Biochemist: The target is an HTH cro/C1-type domain-containing protein, possibly just one domain of it, and the binder is a nanobody.

Target: MFVKPNAFMLLREERLKQRLTQRELAKKMGFNSPQRLANIEYGHGNLTLENALIAAKALNVSSSLFISDKVKQYV

Starting nanobody: QVQLVESGGGLVQAGGSLRLSCTASGRTSSLKYMAWFRQAPGKERDRVSAIYLKKNGGWYHDSVKGRFTISRDNAKNTVYLQMNSLKPEDTAVYYCAATTSDDWLSESAYQYWGQGTQVTVSS

Modelled complex:
């Protein structure tokens, strides 16, 4: 289980699709400022697994939007 | 100051594959995103895929997810679009675009554009 390399792009797209400002989403995510969200959305920092899960909950979307699971089957 | 040249378009049967290339030249070090757009006759131009040039991974329009893959080769200043399982509705002129802006979503944020390459998918 890991955060997709492009999750910051998907986060910005989903926020805009829901017509939320960065301030509104940052508040829903429990961030103290919209700048923390802005830095994440611009790719200037890493979107951690914890914050990806918080973002999915705040946006009411599946965590699979931001997070990949790999299931390996060995023969 | 940045020139983009697309290649790799052509005619292919439904279910086939093509790989588009876009090579950037000039002052490329300030570029943040490159993207592929497409425009079918009589339609508006749509963003197909975009890639952040400083990390792996890309964004895909829902209509191409799972079929198209965007990638880059920084040594060649080239971005690729691997198009698999092509459908007649993928027929369009494909444009490479690039921006120095953090805004990769807006078409108007893209400052540099290629001339386009035709992709035609026959049934």
């Amino acid at each position: 289980m890991f955060v997709k390399p492009n999750a910051f792009m998907l986060l910005r797209e989903e926020r805009l699709k829901q017509r939320l400002t960065q301030r509104e989403l940052a508040k829903k995510m429990g961030f103290n400022s919209p700048q923390r969200l802005a830095n994440i959305e611009y790719g200037h920092g890493n979107l951690t697994l914890e914050n990806a899960l918080i973002a999915a909950k705040a946006l009411n979307v599946s965590s699979s939007l931001f997070i990949s699971d790999k299931v390996k089957q060995y023969v | 100051q940045v020139q983009l040249v697309e290649s790799g378009g052509g005619l292919v049967q439904a279910g086939g594959s093509l790989r588009l290339s876009c090579t950037a030249s000039g002052r490329t070090s300030s570029l943040k995103y490159m993207a592929w757009f497409r425009q079918a006759p009589g339609k508006e131009r749509d963003r197909v895929s975009a890639i952040y040039l400083k990390k792996n991974g890309g964004w895909y329009h829902d209509s191409v997810k799972g079929r198209f893959t965007i990638s880059r080769d920084n040594a060649k200043n080239t971005v690729y679009l691997q198009m698999n399982s092509l459908k007649p509705e993928d027929t369009a002129v494909y444009y490479c675009a690039a921006t120095t802006s953090d805004d990769w979503l807006s078409e108007s944020a893209y400052q540099y554009w290629g001339q386009g390459t035709q992709v035609t998918v026959s049934s």

Where is the site?

Structural biologist: It spans the target's helical residues F8, M9, L10, R12, E13, L16, E41 and Y42, and loop residues P5, N6, G43 and H44. Numbering is sequential along each chain, not an antibody scheme. All structures and outcomes here are computed, not measured.

Biochemist: The nanobody's Y33, in CDR1, packs against target M9. Is binding worse or better with Y33E?

Structural biologist: Worse, by prediction, with no reliable pose. A carboxylate probably suits greasy methionine less than a ring does.

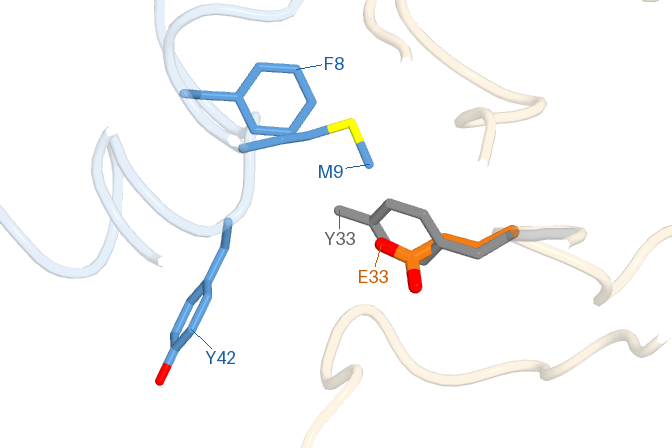
Y33E overlaid on the earlier pose near F8, M9 and Y42, with the old side chain gray, the new orange and target residues blue. Only one of the repeated predictions is pictured each time, with dashes for its possible hydrogen bonds; the text goes by what most predictions agree on, which may be fewer bonds.

Biochemist: A50, in CDR2, grazes target M9. Is complex formation favored or disfavored by A50L?

Structural biologist: Disfavored in the model, which cannot place the binder confidently. Leucine may be too bulky here.

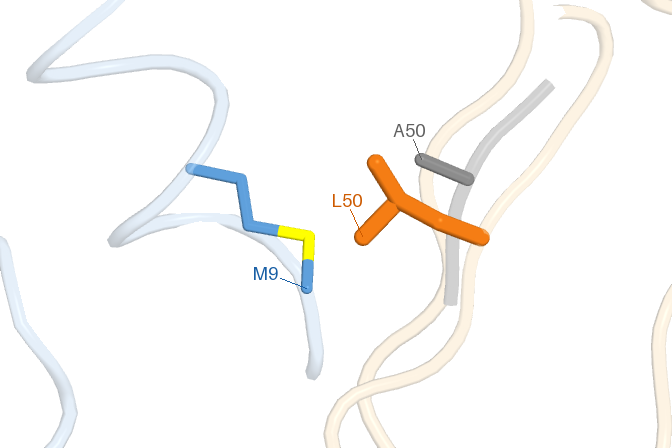
A50L beside target M9.

Biochemist: Y33 and A50 border target M9, while CDR2's G57 brushes target P5 and N6. Is Y33D+A50G+G57S tolerated without loss of affinity?

Structural biologist: No, predicted affinity falls, and no clear pose emerges. Acid at 33 may again contribute.

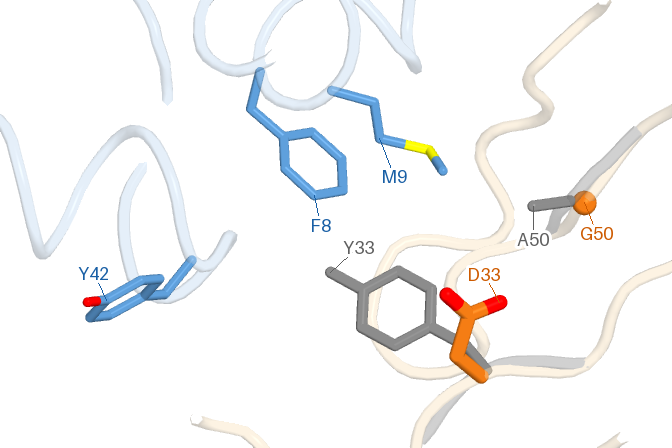
Y33D+A50G overlaid on the earlier pose near target F8, M9 and Y42.

Biochemist: A50 grazes target M9, CDR2's K55 hydrogen-bonds to target G43's backbone, and CDR3's D102 rests on target Y42. True or false: A50Y+K55Q+D102G strengthens binding.

Structural biologist: False; modelled binding weakens and placement is uncertain. Crowding at 50 is one possible cause.

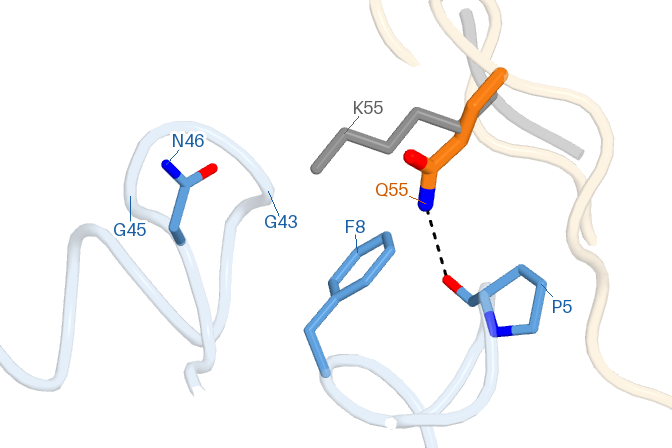
K55Q with target P5, F8, G43, G45 and N46.

Biochemist: Besides K55's bond, CDR2's W59 packs on target M9 and E13, hydrogen-bonding to the latter. CDR3's W104 and L105 meet target M9 and R12, respectively. Does K55L+W59I+W104M+L105I push affinity up or down?

Structural biologist: Down, the prediction says, with no dependable pose. Removing large rings and hydrogen-bond donors together probably costs too much.

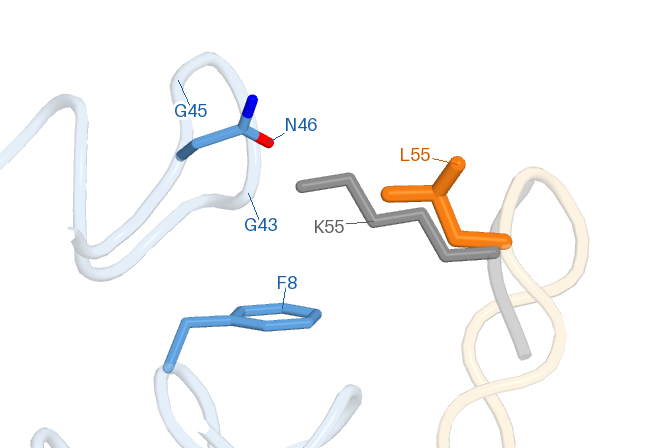
K55L overlaid on the earlier pose near target F8, G43, G45 and N46.

Biochemist: G57 only brushes target P5 and N6. Hypothetically, would G57A make binding worse or better?

Structural biologist: Better, as computed, so this becomes the baseline. Alanine packs against both residues; its methyl probably fills a small gap and may steady the loop.

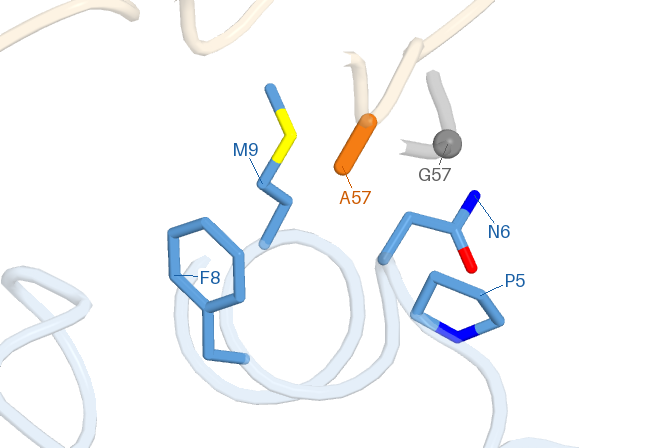
G57A with target P5, N6, F8 and M9.

Biochemist: In this baseline, CDR2's Y52 lies against target F8 and G43. Is binding worse or better with Y52W?

Structural biologist: Predicted to be worse. Tryptophan keeps F8 but loses G43, and K55 loses the bond it makes to target G45's backbone in the baseline. The larger ring may displace the loop.

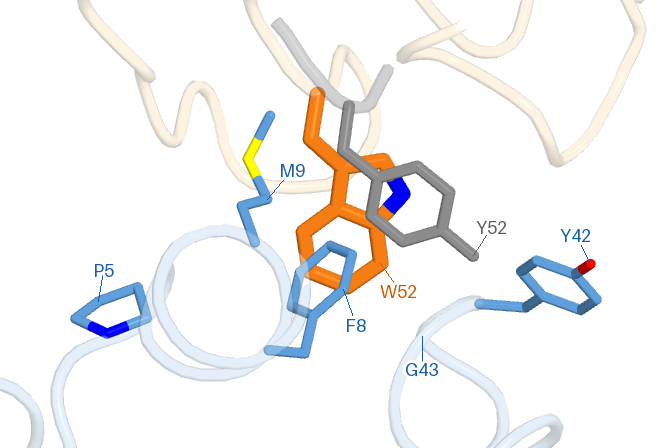
Y52W with target P5, F8, M9, Y42 and G43.

Biochemist: The baseline's K55 hydrogen-bonds to that backbone and to target N46. Does K55Q favor or disfavor the complex?

Structural biologist: The model disfavors it. Glutamine loses those bonds and merely skims target F8 and G43, perhaps lacking lysine's reach or charge.

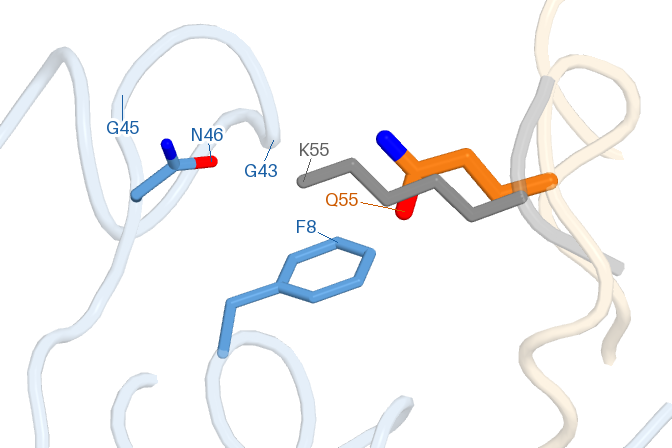
K55Q with target F8, G43, G45 and N46.

Biochemist: Y33 packs on target M9, A50 grazes it, and D102 rests on target Y42. Is Y33F+A50P+D102S tolerated?

Structural biologist: No, predicted affinity drops sharply. F33 shifts to target F8, P50 packs on M9, S102 keeps Y42 and hydrogen-bonds to H44, and W104 gains R12. K55 loses its G45 bond, but the contacts hardly explain so large a fall.

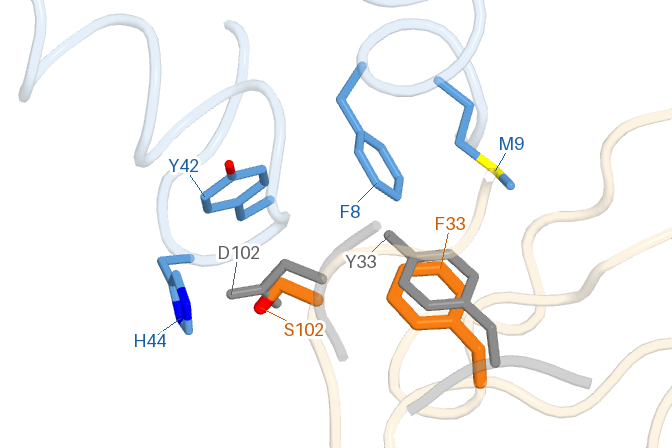
D102S and Y33F with target F8, M9, Y42 and H44.

Biochemist: CDR1's K32 grazes target H44, A57 packs on target P5 and N6, CDR3's D103 has no steady partner, and W104 meets target M9. True or false: K32R+A57V+D103K+W104Y strengthens binding.

Structural biologist: False; computed binding weakens. R32 hydrogen-bonds to H44, V57 trades N6 for F8, and Y104 bonds to M9's backbone while packing on M9 and R12. However, K55 loses its G45 bond, and K103 brushes target R12, where like charges may repel.

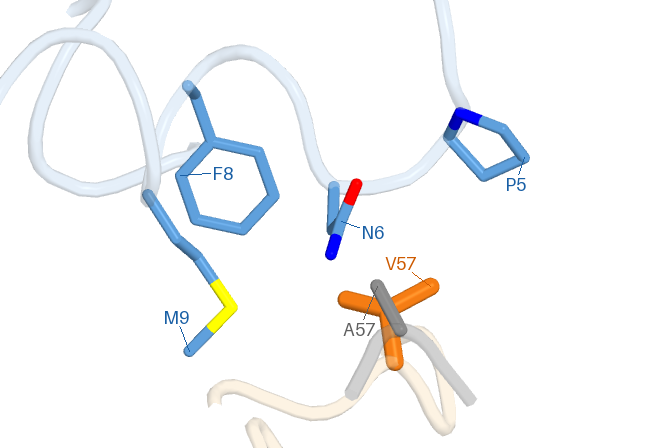
A57V with target P5, N6, F8 and M9.

Biochemist: Y33 contacts target M9, Y52 target F8 and G43, and D102 target Y42. In your view, does Y33R+Y52V+D102N move affinity up or down?

Structural biologist: Down, in the model. R33 hydrogen-bonds to Y42's backbone, V52 packs on F8 and M9, and N102 keeps Y42. K55 gains packing on F8 and G43, and D103 forms a salt bridge with target R12, which L105 leaves. These gains may not repay the lost rings.

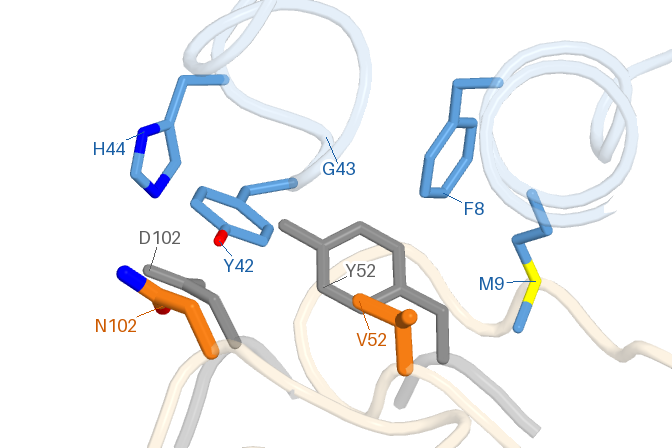
Y52V and D102N with target F8, M9, Y42, G43 and H44.

Biochemist: Y33 and Y52 have those same starting contacts, K55 bonds to target G45 and N46, and A57 meets target P5 and N6. Would Y33P+Y52F+K55F+A57G make binding worse or better?

Structural biologist: Far worse, by prediction, with no credible pose. It removes the helpful methyl and lysine's donor group, and proline may distort CDR1.

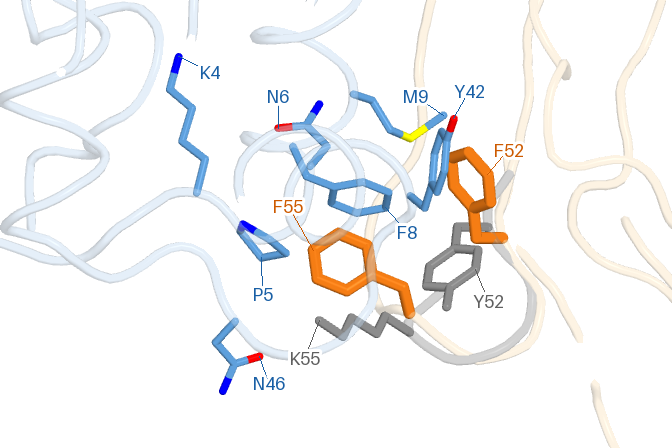
K55F and Y52F overlaid on the earlier pose near target P5, N6, F8, M9, Y42 and N46.

Biochemist: In CDR2, G58's backbone hydrogen-bonds to target N6; W104 and L105 pack on target M9 and R12. Is binding worse or better with G58Q+W104L+L105Y?

Structural biologist: Modelled binding is much worse, and the pose is unresolved. Losing the ring at 104 could matter, but nothing isolates it.

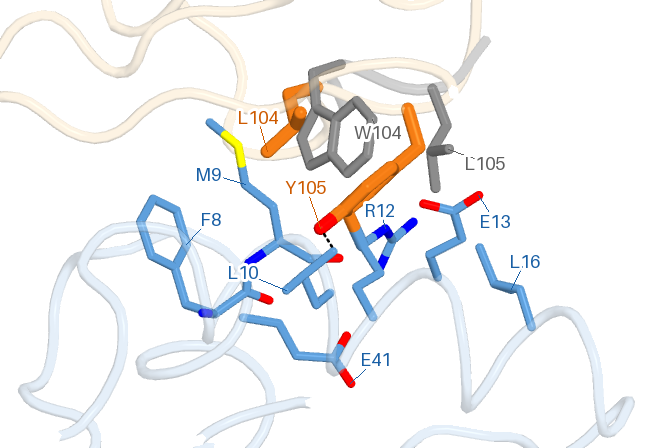
L105Y and W104L with target F8, M9, R12, E13 and L16.

Biochemist: Y52 touches target F8 and G43, K55 bonds to target G45 and N46, and W104 touches target M9. Does Y52F+K55R+W104F favor or disfavor the complex?

Structural biologist: The prediction favors it, making this the baseline. F52 keeps tyrosine's contacts, R55 packs on G43 and bonds to its backbone, and F104 spans M9 and R12, although L105 loses R12. Retaining rings and a long cationic donor plausibly suits this surface; individual contributions are unknown.

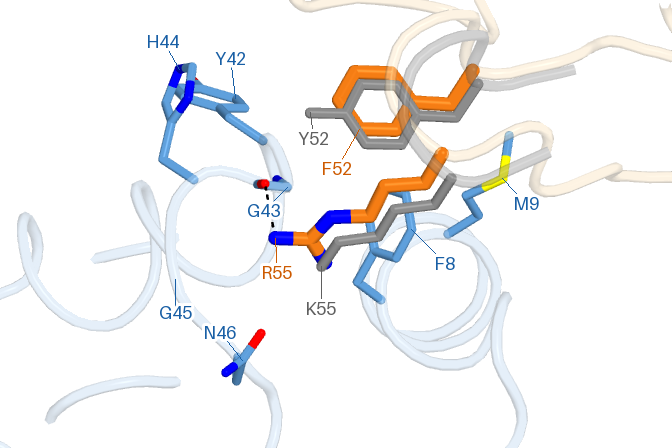
Y52F and K55R with target F8, Y42, G43, G45 and N46.

Biochemist: Now Y33 meets target M9, F52 target F8 and G43, R55 target G43, and G58 target N6. Is Y33L+F52Y+R55S+G58R tolerated?

Structural biologist: No, expected affinity falls steeply and the pose changes. L33 has no steady contact, Y52 packs on target E50 and L53, S55 hydrogen-bonds to E50, and R58 skims L53. Too many original anchors are probably gone.

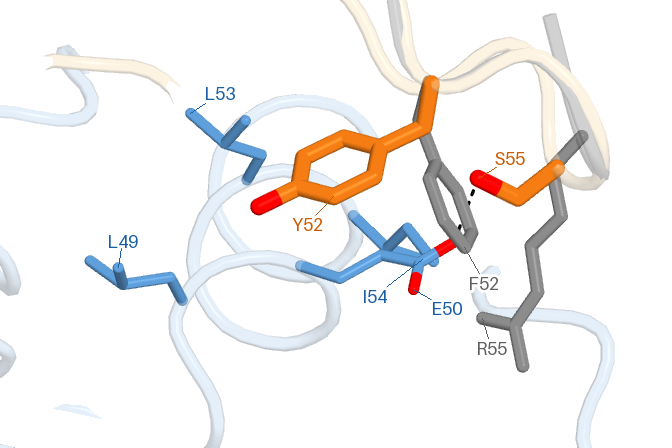
F52Y and R55S near target L49, E50, L53 and I54, with the old binder overlaid on the new pose.

Biochemist: CDR2's K54 and CDR3's A109 lack steady contacts, G58 bonds to target N6, and D102 rests on target Y42. True or false: K54P+G58T+D102G+A109K strengthens binding.

Structural biologist: True, predicted binding improves, and these mutations stay. T58 keeps the backbone bond, G102 lightly touches target R12, E41 and Y42, and P54 and K109 make no steady contact. D103 gains packing and a salt bridge with R12. Glycine may let CDR3 settle there, though no mutation is isolated.

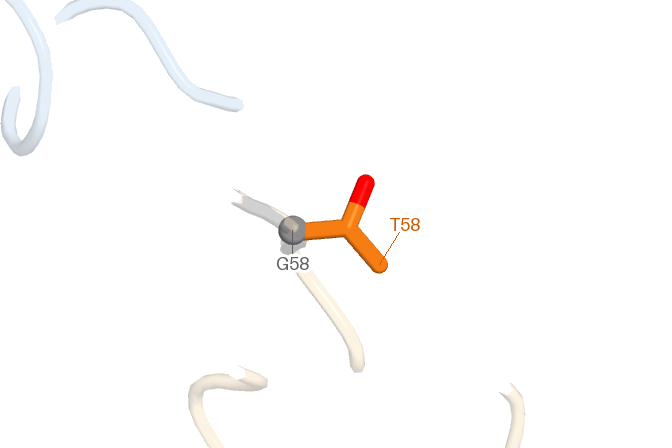
G58T, with no target residue close enough to be drawn.

Biochemist: Which design is best overall?

Structural biologist: That one, Y52F+K54P+K55R+G57A+G58T+D102G+W104F+A109K, with a confident interface and far better predicted binding than the start.

Final nanobody: QVQLVESGGGLVQAGGSLRLSCTASGRTSSLKYMAWFRQAPGKERDRVSAIFLPRNATWYHDSVKGRFTISRDNAKNTVYLQMNSLKPEDTAVYYCAATTSGDFLSESKYQYWGQGTQVTVSS

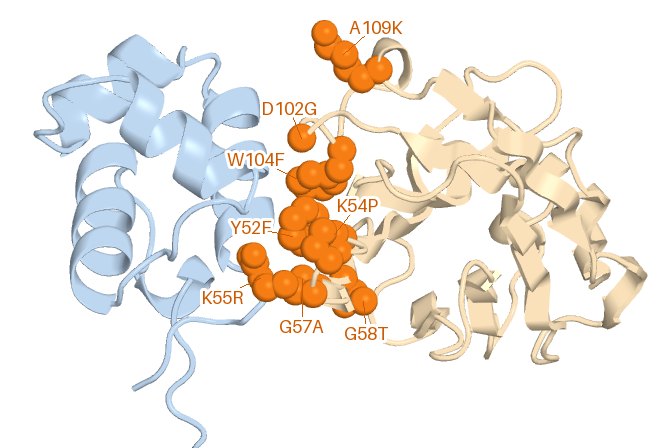
The final complex, with the target pale blue, the binder pale orange and changed side chains as orange spheres.

Biochemist: So what does this target want?

Structural biologist: The predictions favor aromatic rings around its F8 and M9, supplied by the binder's Y33, F52, W59 and F104, with W59 also hydrogen-bonding to target E13. They favor alanine at 57, a backbone bond from 58 to target N6, and a long, positive donor at 55 for the target's G43 loop. Target R12 suits an acid at 103, with F104 and L105 packing alongside.

They disfavor acid at 33, leucine at 50, tryptophan at 52 and glutamine at 55. Most other preferences rest on combined mutations and are less certain, and extra contacts alone do not ensure better predicted binding.